The target is phosphopantetheine adenylyltransferase from Symbiobacterium thermophilum, an enzyme of coenzyme A biosynthesis. The site on it combines an exposed strand edge, a hydrophobic patch and flanking helices.

Target sequence: MIKAVCPGSFDPVTLGHLDIIERAARTFDEVVVAVLTNPRKEPLFTVEERLEMLREATKHIPNVSVAAADGLLVDFARQQGCRVIVKGLRPIQDFEYEWQMGAVNRQLDGNIETCFLMSRIEYAHLSSSIVRELAYFGRPTEGLVPPFTARRLREKFAKTQP

The starting minibinder, 93 residues long: HDHGPKVIDQFSSKPALRRFIEYLFRRLLRYADPANRRIARRARRASRRGDYRRAARLVRRVIRRLERADQGDRDVRNALSAAEFTLGALEQM

Folding the sequences together gives this model.
């Protein structure tokens, strides 16, 4: 039995993220989607909002659960009984930084391994940042994020318009 | 270059990586159709002998065949995912 963690800010979850989560869920026995918090950053969505969107996006995948993570990812992974961290990477991207961070995580806990999964080409340029920008300017996000997430993006900016 | 590894693994030790590779082959063999299962078994035997380059070549062949198959088929998707993880692990050996 191998349990994996798919970490990210998920602000919000995108179809690129969902693709990585689904591929991990097809391969590992259990997958935890971990919402990471960064106290030095102001996210568009609260942790609870991000958890809600992730739960909705993954409700069709029986071996996926969603949780918020404080502190170091390796400590969260240990607490969850996860032995594998799965991270998405875009093709043709320099990933030296992500590789170094994976090596640091393994030094911190040698029982935790990191797998980098290349994004499919159709999601190669899709990020939460791009999605947030499009939504800010009133552009549709359907086809880039799960349908529930597209609704929450529209609601978020309708409520914050001056 | 568009055929670079789909998964890149960082493991703390080679014995841990070898055990992970065996787990991944079992997942691949569970979902693969008979033709791809035969290729995957050959890849697994090569991996057990330490011939990781041959194992990786055989798994790449499985991936290419699965990429041409019907992505609406759940077993095709599951086999492809397992094969991608397997290739990434083998390439770290």
């Amino acid at each position: 039995m191998i349990k994996a963690v798919c970490p990210g800010s998920f602000d919000p979850v995108t179809l690129g993220h969902l693709d990585i989560i689904e591929r991990a869920a097809r391969t590992f026995d259990e997958v935890v989607v971990a919402v990471l918090t960064n106290p030095r950053k102001e996210p568009l969505f609260t942790v609870e909002e991000r958890l809600e969107m992730l739960r909705e996006a993954t409700k069709h995948i029986p071996n996926v659960s969603v949780a918020a993570a404080d502190g170091l990812l390796v400590d969260f992974a240990r607490q969850q009984g996860c032995r594998v961290i799965v991270k998405g990477l875009r093709p043709i991207q320099d990933f030296e930084y992500e590789w170094q961070m994976g090596a640091v995580n393994r030094q911190l806990d040698g029982n935790i391994e990191t797998c980098f999964l290349m994004s499919r080409i159709e999601y190669a340029h899709l990020s939460s940042s791009i999605v947030r920008e499009l939504a800010y300017f009133g552009r549709p996000t359907e086809g880039l994020v799960p349908p529930f997430t597209a609704r929450r993006l529209r609601e978020k900016f309708a409520k914050t318009q001056p | 270059h568009d055929h670079g590894p789909k998964v890149i693994d960082q493991f703390s030790s080679k014995p841990a990586l070898r055990r992970f590779i065996e787990y991944l082959f079992r997942r691949l063999l569970r979902y693969a159709d008979p033709a791809n299962r035969r290729i995957a078994r050959r890849a697994r035997r090569a991996s057990r002998r330490g011939d990781y380059r041959r194992a990786a070549r055989l798994v790449r062949r499985v991936i290419r065949r699965l990429e041409r198959a019907d992505q609406g088929d759940r077993d095709v998707r599951n086999a492809l995912s397992a094969a991608e993880f397997t290739l990434g692990a083998l390439e770290q050996m």

All structures and binding changes here are a computational model's predictions, not experimental observations.

The binder's first strand pairs with the target's strand around Phe116, while its first and fourth helices cover the area around target Phe28. Each variant is made from, and compared with, the baseline, meaning the best design so far.

What happens with proline in place of Asp9, glutamine in place of Arg77 and tyrosine in place of Phe85? Predicted binding is reduced, and the model cannot place the variant reliably. Proline may disturb the binder's strand, and tyrosine brings a hydroxyl toward target Phe28 and Leu117. Glutamine removes a like charge near target Arg26, but these effects cannot be separated.

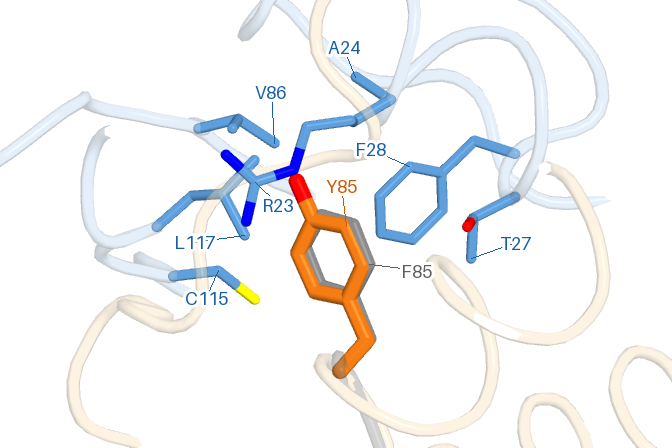
Tyrosine (orange) in place of Phe85 (gray), overlaid on the earlier pose, with target residues including Phe28, Cys115 and Leu117 in blue. Each close-up shows one of several predicted models, with close polar atoms joined by dashes; only those that persist from model to model count as bonds in the text.

What about valine in place of Ile8, on the strand? It is predicted to be harmless, and the baseline stays. Isoleucine rests against target Phe95 and Trp99 and shares a backbone hydrogen bond with Phe116. Valine keeps only the Trp99 contact, which apparently suffices here.

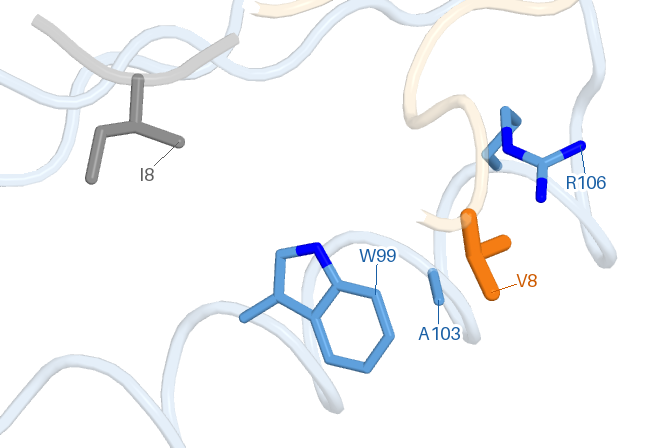
Valine in place of Ile8, with the old binder overlaid on the new pose, near target Trp99, Ala103 and Arg106.

How does glycine fare in place of Ser12, in the loop after the strand? Predicted affinity is lower. Serine hydrogen-bonds to target Glu113 and the backbone of Gly110. Losing its hydroxyl or loosening the loop may matter in this baseline, though there is no dependable pose to check.

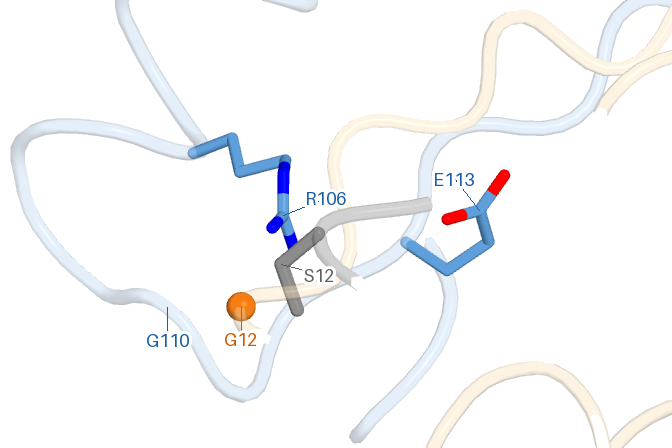
Glycine in place of Ser12, near target Arg106, Gly110 and Glu113.

And asparagine in place of Ser81, on the fourth helix? By the model, this variant is less likely to bind, and its position is uncertain. Serine nestles against target Arg26, hydrogen-bonding to Thr27 and the backbone of Arg23. A larger side chain probably fits poorly there.

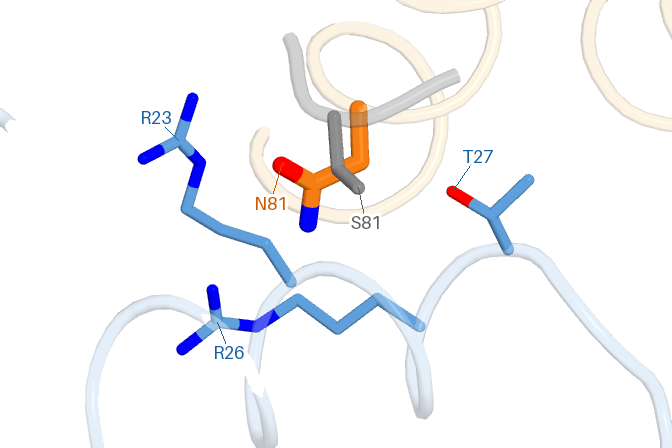
Asparagine in place of Ser81, beside target Arg23, Arg26 and Thr27.

What follows from glutamate in place of Lys6, tyrosine in place of Phe11 and isoleucine in place of Glu84? Together they are predicted to be harmful, and no convincing complex emerges. In the baseline, Lys6 pairs with the backbone of target Met118, Phe11 leans on target Glu113, and Glu84 forms a salt bridge with target Arg23. Isoleucine cannot make that bridge, but no single substitution can be blamed.

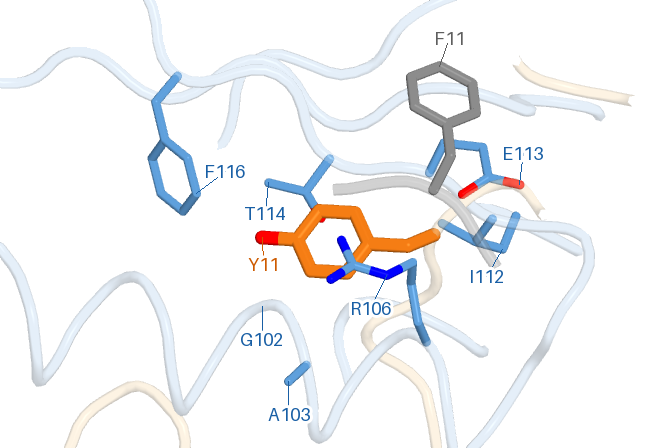
Tyrosine in place of Phe11, overlaid on the earlier pose, near target Arg106, Glu113 and Thr114.

What does leucine do in place of Phe11, on the strand? Predicted binding is essentially unchanged, so phenylalanine stays. Leucine finds no lasting contact, the binder shifts, and its Phe20 now meets target Glu113, perhaps compensating.

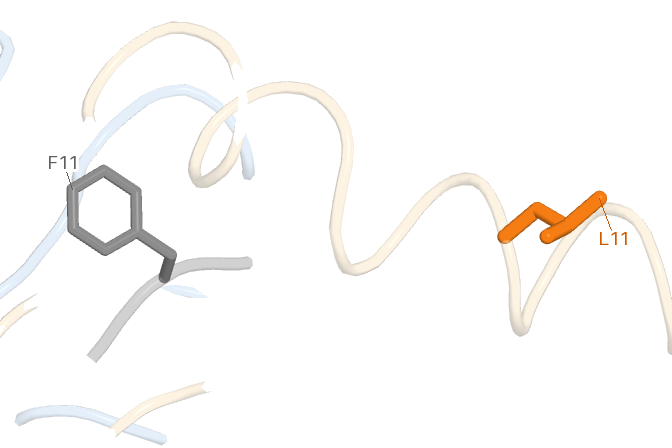
Leucine in place of Phe11, with the old binder overlaid on the new pose and no target residue close enough to draw.

How about arginine in place of Tyr23, on the binder's first helix? Predicted affinity is lower, with no reliable placement. Tyrosine lies against target Ile2 and Phe28 and hydrogen-bonds to Thr27 and Asp29. Arginine could in principle pair with that aspartate, but probably cannot reproduce the ring's fit.

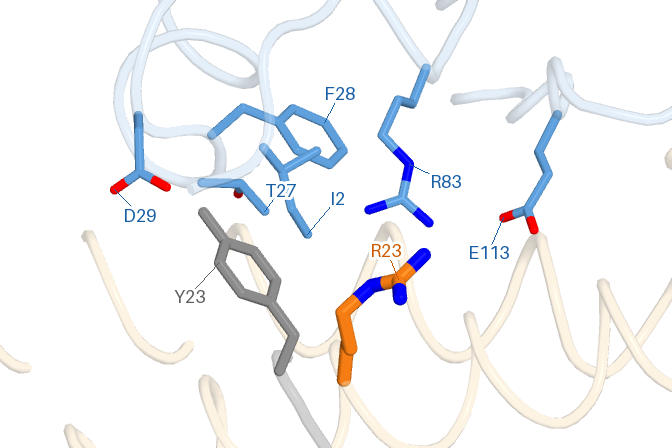
Arginine in place of Tyr23, near target Ile2, Thr27, Phe28 and Asp29.

What comes of tyrosine in place of Lys6, in the loop before the strand? Predicted binding is greatly improved, and this variant becomes the baseline. The contacts do not explain why: either residue makes the same backbone hydrogen bond with target Met118. Elsewhere, binder Glu84 even loses its salt bridge to target Arg23, and Phe85 its contact with target Ala24.

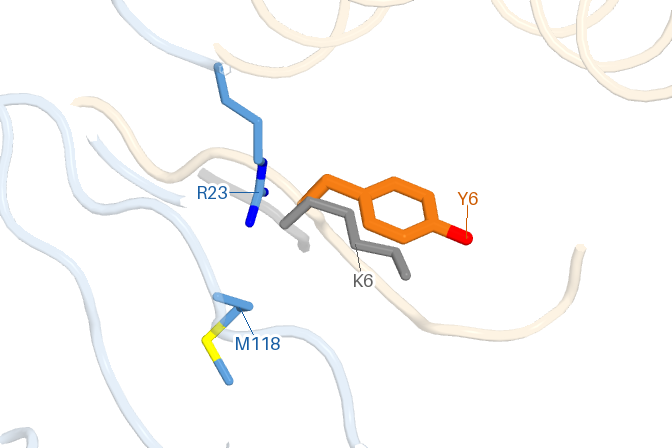
Tyrosine in place of Lys6, near target Arg23 and Met118.

What does tyrosine in place of Phe85 do on its own? The variant is far less likely to bind, by the model, which settles on no pose. From the fourth helix, phenylalanine sits among target Thr27, Phe28, Cys115 and Leu117. This largely nonpolar pocket may offer an added hydroxyl neither room nor a partner.

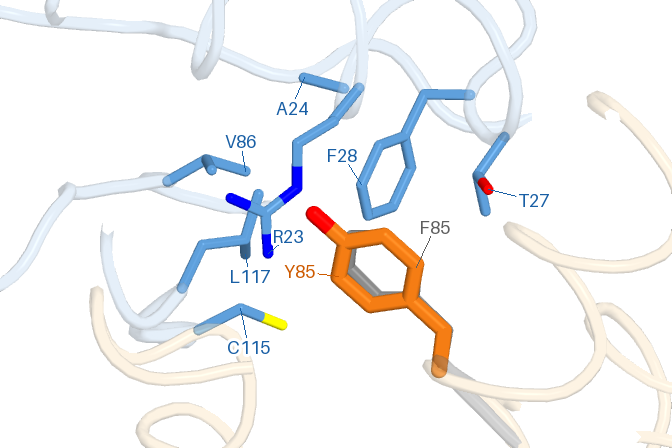
Tyrosine in place of Phe85, overlaid on the earlier pose, among target Thr27, Phe28, Cys115 and Leu117.

And arginine in place of Asp9, on the strand? Predicted affinity is much lower. Aspartate only grazes target Trp99, Thr114 and Cys115, whereas arginine presses against Cys115. Other contacts rearrange: binder Glu84 regains its salt bridge, but Gln10 loses packing with target Arg106, and Tyr23 loosens its hold on target Asp29. The long, charged side chain may unsettle the wider fit.

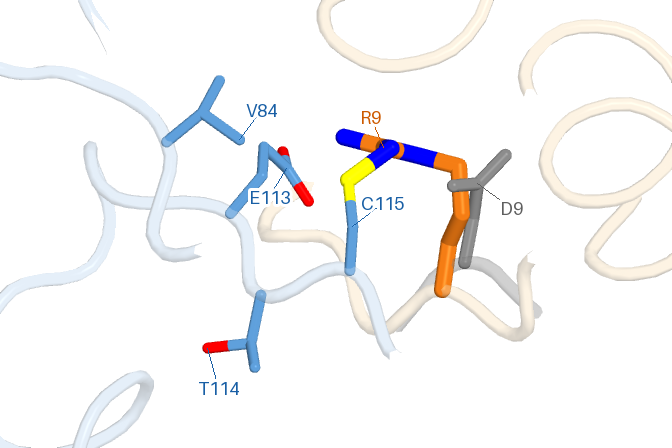
Arginine in place of Asp9, near target Val84, Glu113, Thr114 and Cys115.

How does tryptophan fare in place of Phe85? It is predicted to be very harmful, and the binder cannot be placed with confidence. Like tyrosine, tryptophan is larger than phenylalanine and carries a polar group, which suggests a snug, nonpolar space by target Phe28 and Leu117.

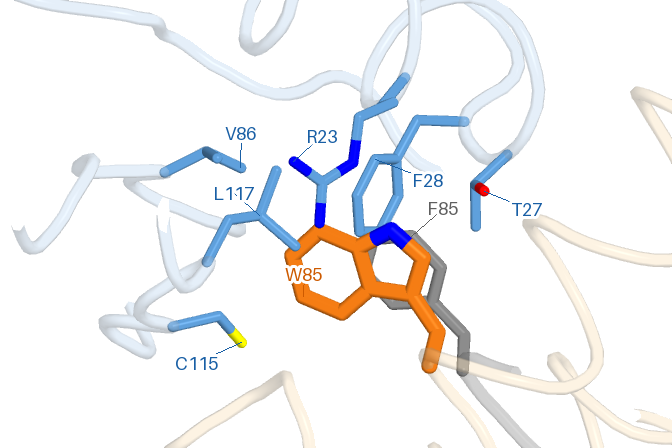
Tryptophan in place of Phe85, among target Thr27, Phe28, Cys115 and Leu117.

What happens with valine in place of Ile8, valine in place of Asp9 and glycine in place of Ser12? Predicted affinity is much higher, and all three join Tyr6 in the baseline. Val8 keeps isoleucine's contacts with target Phe95, Trp99 and Phe116, and Val9 settles against Cys115. Gly12 retains the backbone hydrogen bond to target Glu113 without serine's side-chain bond, while binder Gln10 lets go of target Arg106.

Valine favors strands and suits a nonpolar neighbor, so Val9 is a plausible contributor, but no variant isolates it. Glycine alone is predicted to harm the starting design, so its cost may be outweighed here or depend on context.

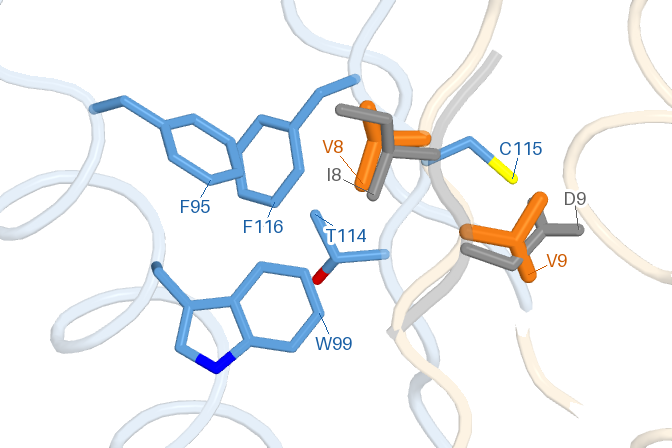
Valines in place of Ile8 and Asp9, with target Phe95, Trp99, Thr114, Cys115 and Phe116.

What about serine in place of Asn78, on the fourth helix? Predicted binding is about the same, and asparagine stays. Serine only brushes target Arg26, where asparagine packs, while binder Pro5 picks up target Arg120. Close packing at position 78 seems dispensable.

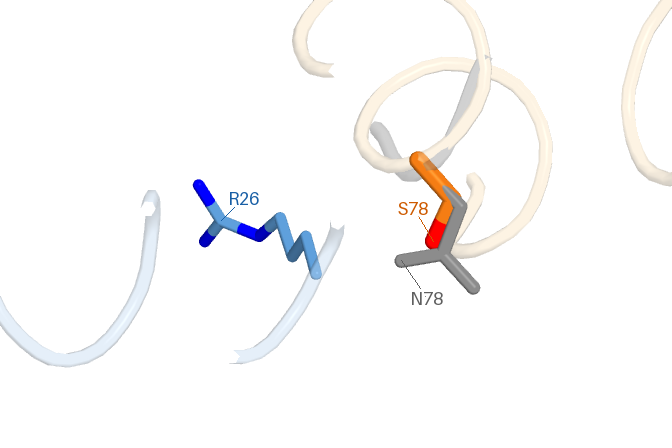
Serine in place of Asn78, beside target Arg26.

What results from serine in place of Pro5, alanine in place of Phe11 and leucine in place of Tyr23? Predicted binding is sharply reduced. Position 5, in a loop, hardly meets the target either way. Ala11 trades packing against target Glu113 for a backbone hydrogen bond to Arg106. Leu23 still reaches target Ile2 but loses Met1 and the hydrogen bonds to Thr27 and Asp29. That loss is a likely cause, given the arginine result at position 23, though the other substitutions may contribute.

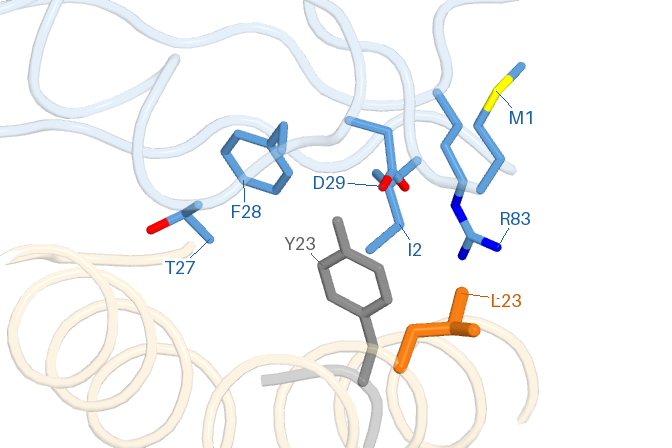
Leucine in place of Tyr23, near target Met1, Ile2, Thr27 and Asp29.

And glycine in place of Ala82, on the fourth helix? The substitution is predicted to be harmless, but is not carried forward. Both residues hydrogen-bond to target Thr27 through their backbone, so the methyl group appears to add little.

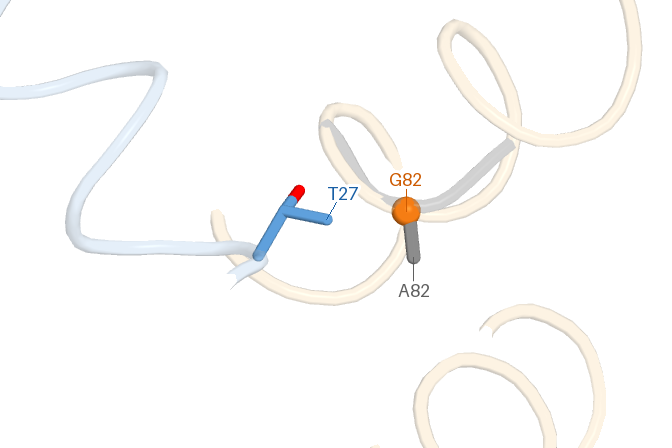
Glycine in place of Ala82, beside target Thr27.

What does isoleucine do in place of Ser81? By the model, it makes the design far less likely to bind. Isoleucine lies against target Arg23 and Arg26 but forfeits serine's hydrogen bonds. Despite gains elsewhere, binder Ala82 loses its bond to target Thr27, and Arg77 its packing with target Arg26. As with asparagine, bulk probably spoils the close approach of the helices.

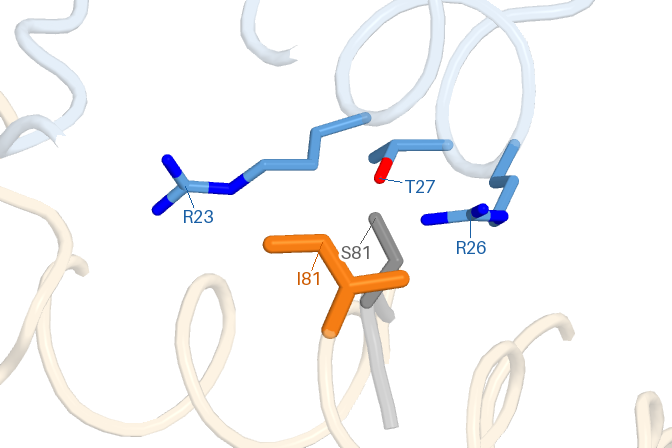
Isoleucine in place of Ser81, beside target Arg23, Arg26 and Thr27.

The best design overall carries tyrosine in place of Lys6, valines in place of Ile8 and Asp9, and glycine in place of Ser12. Its predicted affinity is far higher than the starting design's, and its interface is modelled with confidence.

Its sequence: HDHGPYVVVQFGSKPALRRFIEYLFRRLLRYADPANRRIARRARRASRRGDYRRAARLVRRVIRRLERADQGDRDVRNALSAAEFTLGALEQM

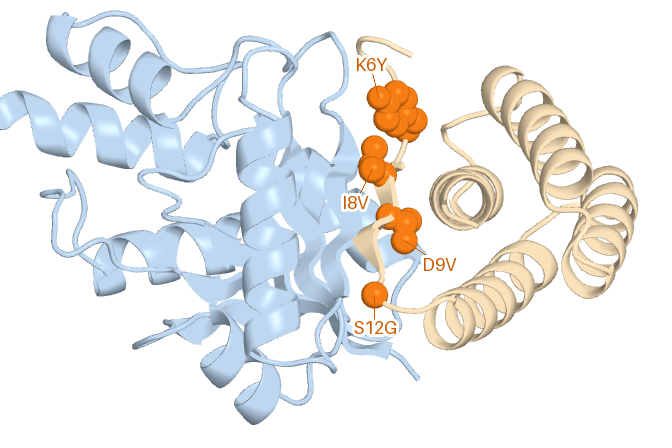
The whole final complex, with the target pale blue, the binder pale orange and side chains that differ from the start as orange spheres.

So what does this target want from a binder? The predictions favor backbone pairing from binder positions 6, 8 and 10 to target Met118, Phe116 and Thr114. They favor tyrosine at 6, for unclear reasons, and a branched hydrophobic residue at 8 against target Trp99. Valine at 9 suits target Cys115, at least in combination with Val8 and Gly12.

On the binder's helices, they favor tyrosine at 23 for both packing and hydrogen bonds, a small hydrogen-bonding serine at 81, and phenylalanine at 85 in the nonpolar pocket. Binder Val7, Gln10, Phe20 and Arg27 also line the interface but remain untested, while positions 11, 78 and 82 tolerate modest change. The predictions argue against arginine at 9 or 23, glycine at 12 on its own, bulk at 81, and larger or more polar rings at 85.